The starting design is a 63-residue minibinder against a bacterial mRNA interferase. Its first strand pairs with a target strand, its second strand lends side chains to the interface, and its helix lies across the neighboring surface.

Target sequence: MIKGEIRWANLPDPRRSEPGYVRPVIIIQSDIFNKSNIQTIICAVITTNTKLAKAPGNLLLRKFDSHLPKESVINISQLITIDKTYLKKLVGTLNKRIMKKVDEGLKIVFDLI

Starting design: SNSVLPLFLTVIVPRKDGKWKQATIVLRKKGKKESMEDFFAALQAAQQRLRQKLLEEIKKEEQ

Here is the predicted structure of the unmutated complex.
Amino acid sequence: MIKGEIRWANLPDPRRSEPGYVRPVIIIQSDIFNKSNIQTIICAVITTNTKLAKAPGNLLLRKFDSHLPKESVINISQLITIDKTYLKKLVGTLNKRIMKKVDEGLKIVFDLI
Amino acid sequence: SNSVLPLFLTVIVPRKDGKWKQATIVLRKKGKKESMEDFFAALQAAQQRLRQKLLEEIKKEEQ
Repeated sequence: MIKGEIRWANLPDPRRSEPGYVRPVIIIQSDIFNKSNIQTIICAVITTNTKLAKAPGNLLLRKFDSHLPKESVINISQLITIDKTYLKKLVGTLNKRIMKKVDEGLKIVFDLI
Repeated sequence: SNSVLPLFLTVIVPRKDGKWKQATIVLRKKGKKESMEDFFAALQAAQQRLRQKLLEEIKKEEQ
């Protein structure tokens, strides 16, 4: 698993401790941690609500770039941590150019250097 | 600005029965800028602490 991978994840229904939908997520955790024995992965949620692309720092993903069946948005305001074992099939890996835009979005939203 | 969206980290921990326990913390901007590296180090520490709290609660519930 590496930073920039899009994977299907089995996420719980919000505010309920029960199985939810299989949702796409993007790995934003640095590869130093990904290569370690840490059991967890920090991801951002991907949504088909493309209106969220207007929010500062969010990134619109075309189907061609994400390999997802629909146009979608990386919502960097909603980070999740899950165990590595709940990350399922690899959908695709974003190229470096797009990942730089993700990092710039994080810098804007979290006011980073 | 016309928008003040909260920034969230949700930590999700599996249970033995196939269900989840989860918790959400609100991430707040600091008064000082920090590097991407320092931000993720703090985020990792916060999520591991919360994960351990949830794991302890699960153990108590299953006893």

The backbones of binder Phe8, Thr10 and Ile12 form hydrogen bonds along target Ser77, Leu79 and Thr81. The binder's helix runs from a hydrophobic patch around target Leu106, Phe110 and Leu112 to a polar one around target Gln39, Thr40 and Asp83. All structures and binding effects here are computed, not measured, and may be mistaken. Each variant is compared with the parent sequence, the best design up to that point.

## Position 11

Problem: Binder Val11, in the first strand, only grazes target Thr81. What does V11T do?

Solution: The variant is predicted to bind about as tightly as the parent sequence. Threonine, similar to valine in shape, rests against target Thr81 without a clear gain, so valine stays.

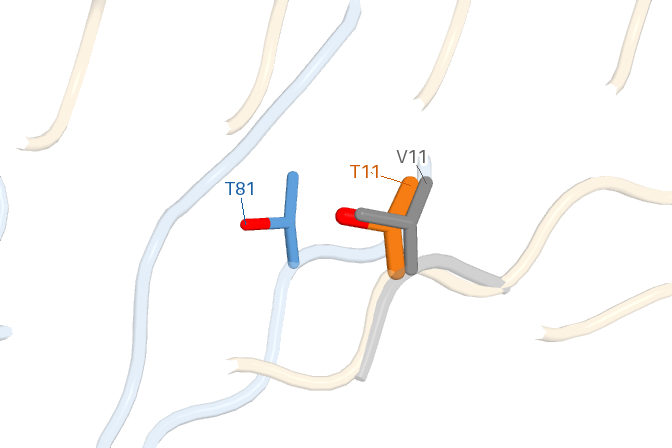
V11T beside target Thr81, with the old side chain gray, the new one orange and the target blue. Each close-up shows one of several predicted models, with close polar atoms joined by dashes; the discussion ignores those that don't recur across predictions.

## Position 21

Problem: Binder Lys21, in the second strand, has no lasting contact with the target. Does K21M matter?

Solution: Predicted binding hardly changes, and lysine stays. Methionine finds no steady partner either, which probably explains the indifference.

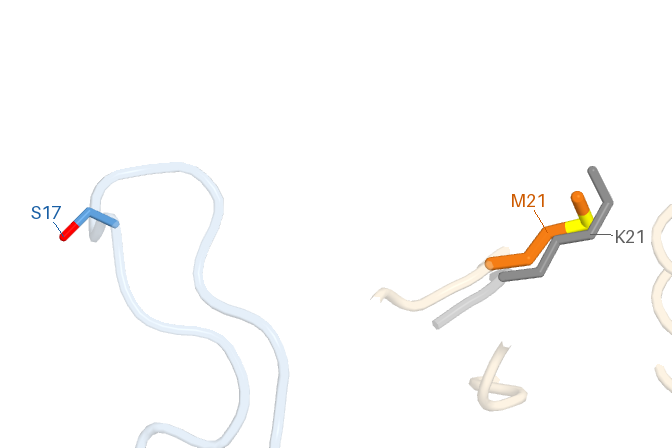
K21M, shown with target Ser17.

## Serine at position 51

Problem: In the binder's helix, Arg51 hydrogen-bonds to target Gln39, lies against Thr40 and forms a salt bridge with Asp83. How does R51S fare?

Solution: It is predicted to bind more weakly and is dropped. Serine keeps none of these contacts, probably because it is too short, and binder Ile12 loses its backbone bond to target Thr81.

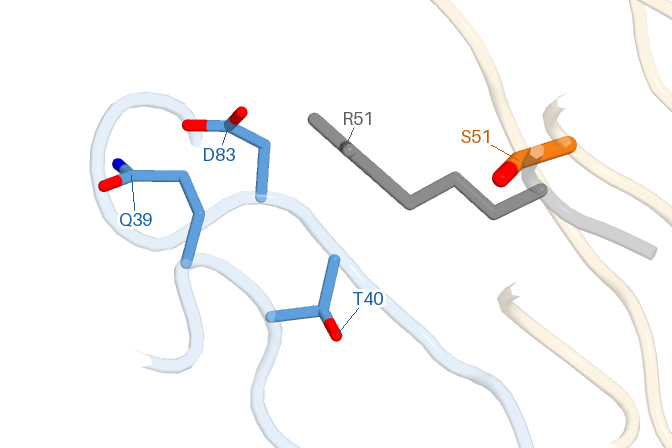
R51S with target Gln39, Thr40 and Asp83.

## Tyrosine at position 51

Problem: What if R51Y instead puts an aromatic ring where binder Arg51 meets that polar patch?

Solution: This variant is predicted to bind about as tightly as the parent sequence, which remains in place. Tyrosine touches target Thr40 and hydrogen-bonds to Asp83, suggesting that reach and a hydrogen-bond donor can stand in for positive charge.

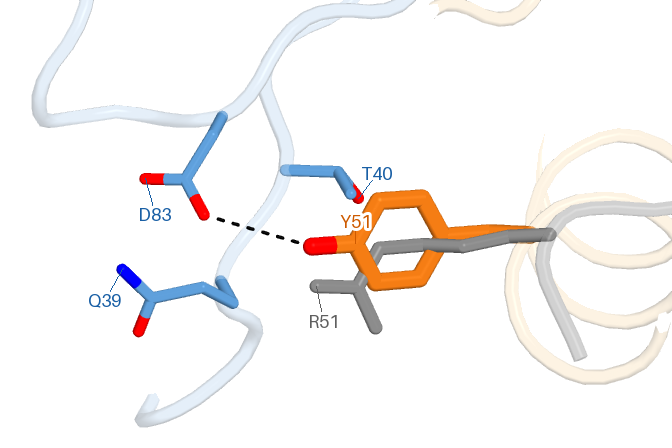
R51Y with target Gln39, Thr40 and Asp83.

## Positions 43 and 51

Problem: Binder Leu43 leans on target Ile42, two helical turns from binder Arg51 and its polar contacts. What follows from L43Y with R51N?

Solution: The variant is predicted to bind far more weakly and is discarded. It cannot be placed reliably on the target, so there are no contacts to interpret. Tyrosine may crowd the interface and asparagine may lack reach, but their effects cannot be separated.

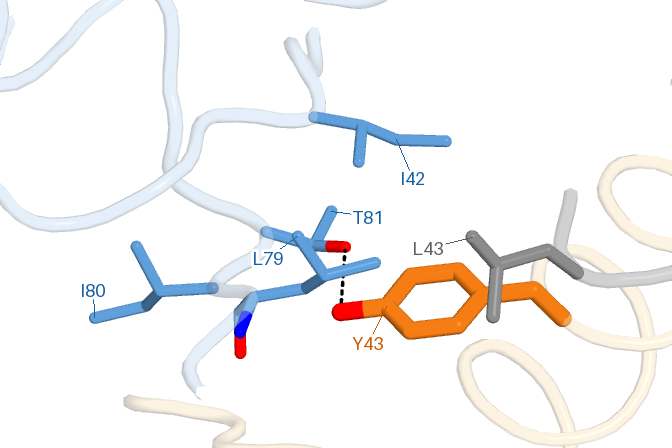
L43Y with target Ile42, Leu79, Ile80 and Thr81.

## Position 40

Problem: Phe40, in the binder's helix, contacts target Ile28 and Leu106. What is the effect of F40H?

Solution: The variant is predicted to bind more tightly and becomes the parent sequence. Histidine sits against target Ser30, while binder Phe39, Leu43 and Gln47 gain contacts with target Leu106, Leu79 and Ile42, respectively. The smaller, more polar ring may suit the serine and let the helix settle, although binder Leu9 loses touch with target Ile80.

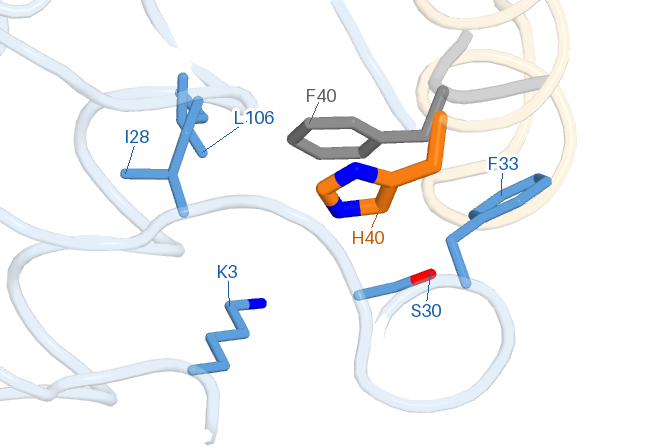
F40H with target Ile28, Ser30, Phe33 and Leu106.

## Positions 10 and 44

Problem: Binder Thr10 makes backbone bonds to target Leu79 and Thr81. Binder Gln44 hydrogen-bonds to target Gln29 and touches Phe33 and Ile42. What do T10W and Q44I do together?

Solution: The pair is predicted to bind more weakly and is not kept. Tryptophan preserves the backbone bonds and reaches target Pro14 and Ile80. Isoleucine adds target Ile38 but cannot hydrogen-bond to Gln29. That lost bond may outweigh the added packing, though either substitution could be responsible.

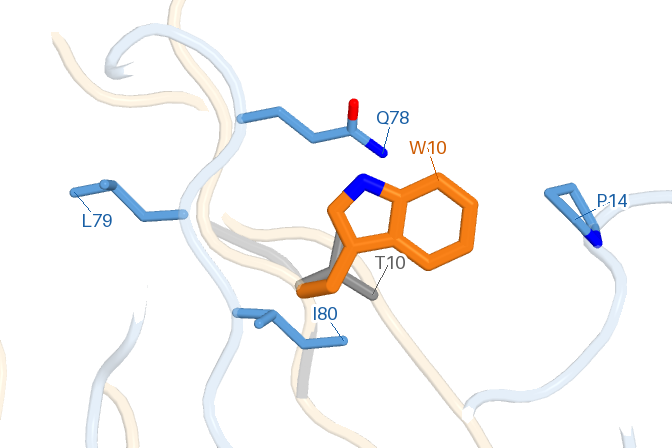
T10W with target Pro14, Gln78, Leu79 and Ile80.

## Positions 7 and 20

Problem: Binder Leu7 touches target Ser77, Val109 and Phe110. Binder Trp20 now lies among target Asn10, Pro12, Glu18, Pro19 and Tyr86, with a backbone bond to Ser17. How do L7I and W20F fare?

Solution: This variant is predicted to bind more tightly, so both substitutions join F40H in the parent sequence. Isoleucine keeps leucine's partners and adds target Leu79, while phenylalanine keeps all of tryptophan's except target Asn10. Either shape may fit more snugly, but neither is tested alone.

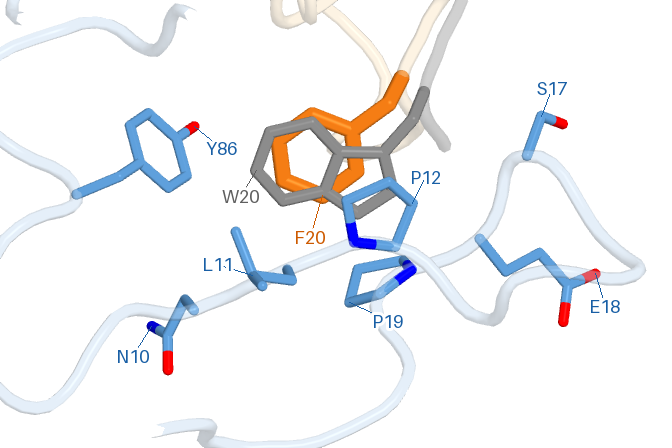
W20F with target Asn10, Pro12, Ser17, Glu18, Pro19 and Tyr86.

## Positions 5 and 6

Problem: In the binder's opening loop, Leu5 touches target Pro56, and binder Pro6 brushes target Ser77. What comes of L5P with P6A?

Solution: Predicted binding is about the same, and neither is kept. The new proline meets target Val109 instead of Pro56, and alanine only skims the surface, apparently an even trade.

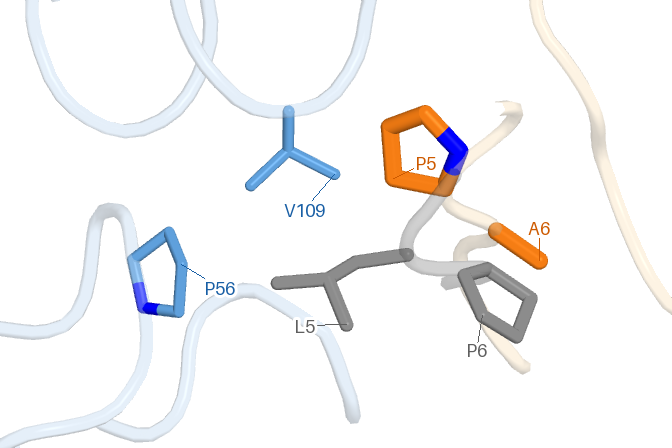
L5P and P6A with target Pro56 and Val109.

## Position 39

Problem: Phe39, in the binder's helix, nestles against target Leu106, Phe110 and Leu112. What happens with F39L?

Solution: The variant is predicted to bind more weakly, so phenylalanine stays. Leucine reaches the same residues but probably fills the space less fully. Binder Lys33 also loses its salt bridge to target Asp111, and binder Leu43 its contact with target Ile42.

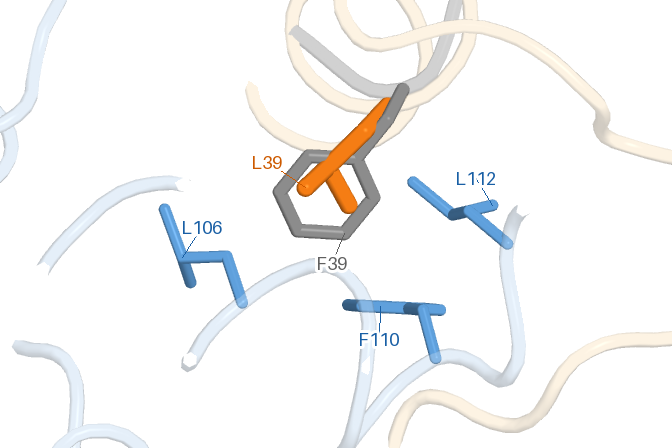
F39L with target Leu106, Phe110 and Leu112.

## Asparagine at position 29

Problem: Lys29, in a binder loop, lies against target Phe110 and forms a salt bridge with Asp111. Does K29N change anything?

Solution: The variant is predicted to bind much as before and is not adopted. Asparagine hydrogen-bonds to the backbone of target Phe110, which may offset the lost salt bridge.

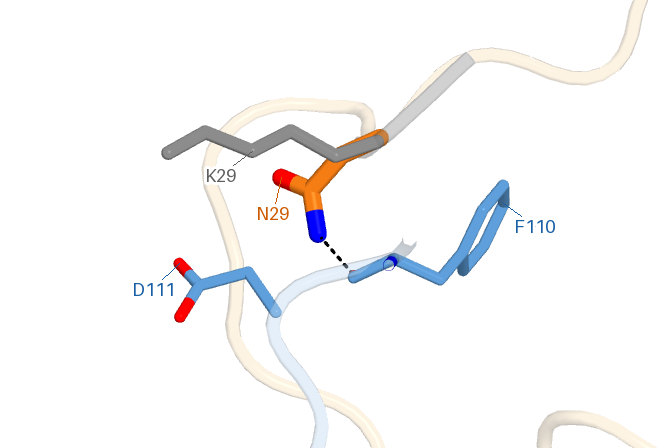
K29N with target Phe110 and Asp111.

## Position 14

Problem: Binder Pro14, in the first strand, rests on target Asp83 and Tyr86. What does P14K bring?

Solution: Predicted binding stays level, and proline is retained. Lysine hydrogen-bonds to target Asn10 and makes a backbone hydrogen bond to Tyr86, but binder Phe20 loses its backbone bond to target Ser17. The changes may cancel.

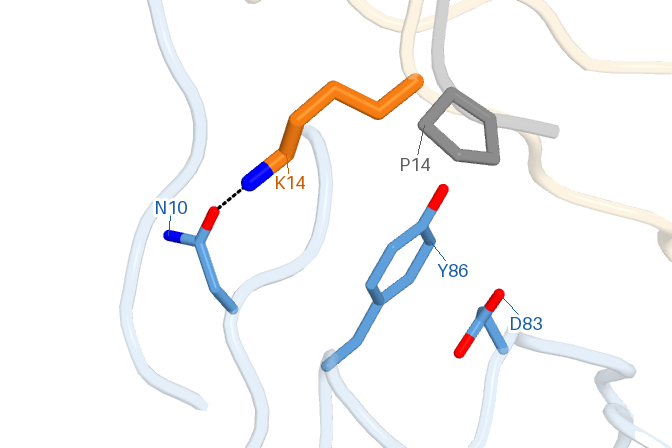
P14K with target Asn10, Asp83 and Tyr86.

## Positions 6 and 36

Problem: Binder Pro6 grazes target Ser77, and Met36, early in the binder's helix, touches target Asp103 and Leu112. How does P6A with M36L compare?

Solution: It is predicted to bind about equally well, leaving the parent sequence unchanged. Alanine remains peripheral. Leucine keeps target Asp103 and exchanges Leu112 for Leu106 and Lys107, seemingly comparable packing.

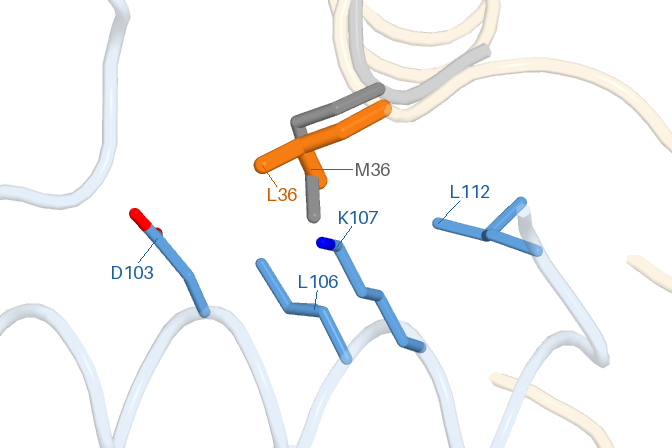
M36L with target Asp103, Leu106, Lys107 and Leu112.

## Position 3

Problem: Ser3, near the binder's amino terminus, makes only glancing contact with target Ile108 and Val109. What does S3W do?

Solution: No real change in binding is predicted, and serine stays. Tryptophan merely brushes target Pro56, suggesting that the large ring finds no pocket.

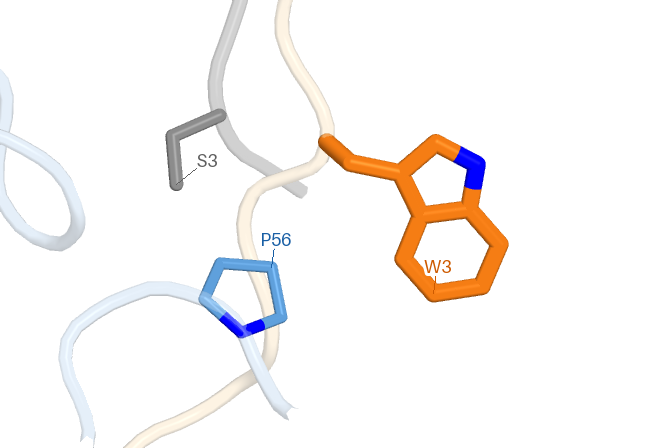
S3W near target Pro56, with the old binder laid onto the new pose.

## Position 47

Problem: Gln47, in the binder's helix, hydrogen-bonds to target Thr40 and fits against Ile42 and Thr81. What is the result of Q47R?

Solution: The variant is predicted to bind far more weakly and is rejected. Arginine keeps those partners and adds target Gln29 and Ile38, so its own contacts do not explain the result. Its bulk may shift the binder, whose Val11 and His40 lose touch with target Thr81 and Ser30, respectively.

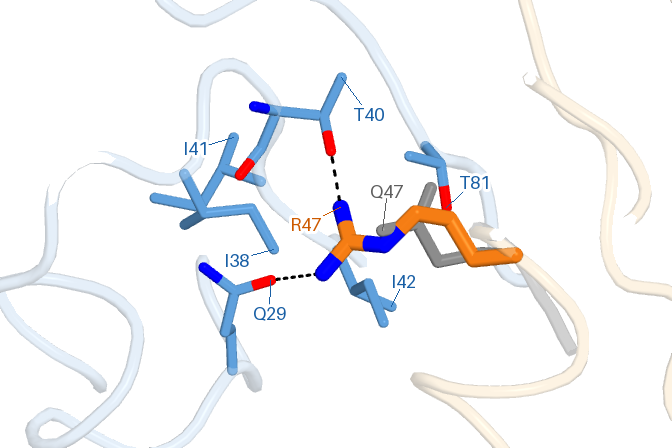
Q47R with target Gln29, Ile38, Thr40, Ile42 and Thr81.

## Positions 34 and 36

Problem: Binder loop residue Glu34 touches target Leu112 and makes a backbone bond to Ile113. Binder Met36 contacts target Asp103 and Leu112. What about E34M with M36L?

Solution: This pair is predicted to bind about as tightly as the parent sequence and is not carried forward. The new methionine keeps both of glutamate's contacts, which probably need no charge. Leucine holds the old partners and adds target Leu106 and Lys107 without evident benefit.

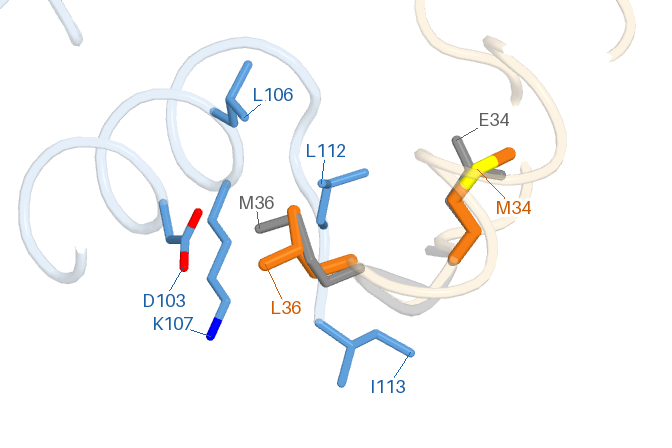
E34M and M36L with target Asp103, Leu106, Lys107, Leu112 and Ile113.

## Position 19

Problem: Binder Lys19, in the second strand, lies alongside target Glu18. How does K19M affect binding?

Solution: The prediction is essentially unchanged, so lysine remains. Methionine touches target Ser17 and Glu18, and binder Gln22 gains hydrogen bonds to the backbone of target Asp13 and Arg16. Such loop contacts may offer little more than water does.

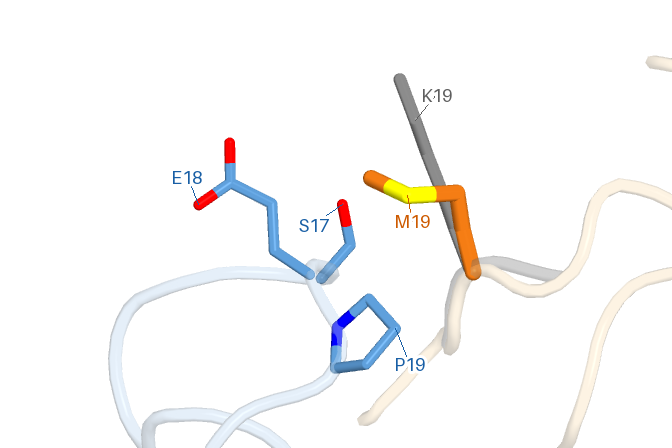
K19M with target Ser17, Glu18 and Pro19.

## Tryptophan at position 36

Problem: Binder Met36 sits against target Asp103 and Leu112. What happens with M36W?

Solution: The variant is predicted to bind far more weakly and is set aside. Tryptophan meets target Asp103, Leu106 and Lys107, as leucine does, but binder Lys33 and Glu34 lose their hold on target Ile113, and binder Phe39 leaves target Leu106. The bulky ring probably pries its neighbors away.

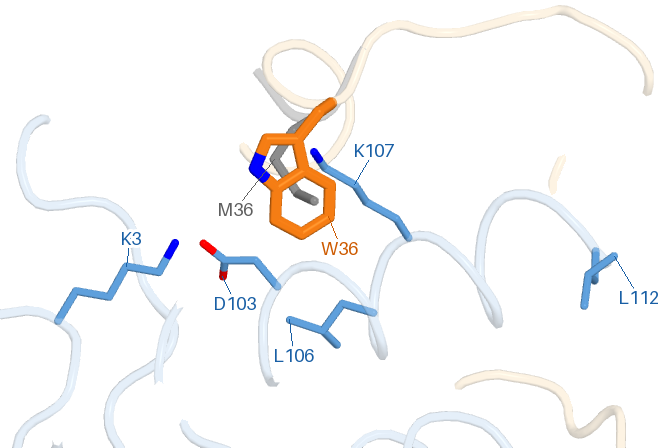
M36W with target Asp103, Leu106, Lys107 and Leu112.

## Tyrosine at position 29

Problem: Binder Lys29 contacts target Phe110 and pairs its charge with Asp111. How does K29Y fare?

Solution: It is predicted to bind more weakly, and lysine stays. Tyrosine still touches target Phe110, but binder Leu27 no longer does. Unlike asparagine, tyrosine supplies no hydrogen bond in place of the salt bridge, which may explain the difference.

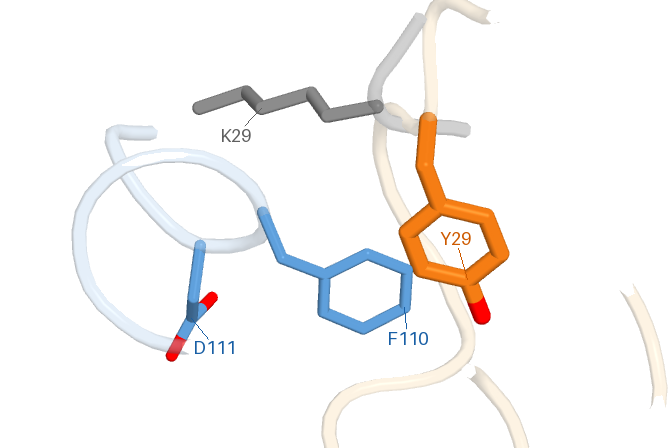
K29Y with target Phe110 and Asp111.

## What the predictions favor

The best design carries L7I, W20F and F40H. It is predicted to bind far more tightly than the starting design, with a confidently modelled interface.

Final design: SNSVLPIFLTVIVPRKDGKFKQATIVLRKKGKKESMEDFHAALQAAQQRLRQKLLEEIKKEEQ

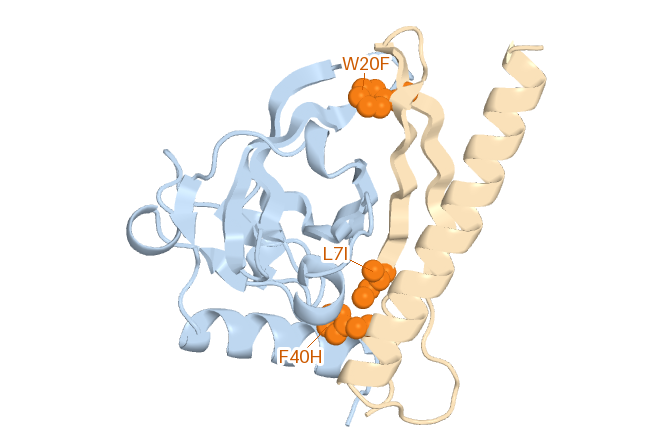
The final complex, with the target pale blue, the binder pale orange and the substituted side chains as orange spheres.

The predictions favor a binder whose residues 8, 10 and 12 pair through the backbone with target Ser77, Leu79 and Thr81, with hydrophobic packing at both ends. Binder Ile7 near target Val109 and Phe110, and binder Phe20 near target Pro12 and Tyr86, are favored as a pair.

Along the binder's helix, the preferred chemistry follows the target's surface. The hydrophobic end favors a medium-sized methionine or leucine at 36 and phenylalanine at 39, with histidine at 40 facing target Ser30. The polar end favors glutamine at 47 and a long hydrogen-bond donor, arginine or tyrosine, at 51 to reach target Asp83. Binder Leu43 and Gln44 seem worth keeping, though each is changed only alongside another substitution. Binder position 29 favors a side chain that makes a polar bond to target Phe110 or Asp111.

The predictions disfavor oversized replacements in the binder's helix, such as tryptophan at 36 or arginine at 47, as well as shrinking 39 to leucine or 51 to serine, and placing tyrosine at 29. The substitutions tried in the opening loop and at binder positions 11, 14, 19 and 21 make little difference. Extra contacts alone are a poor guide, and the predictions favor side chains that fit while leaving the surrounding interface seated.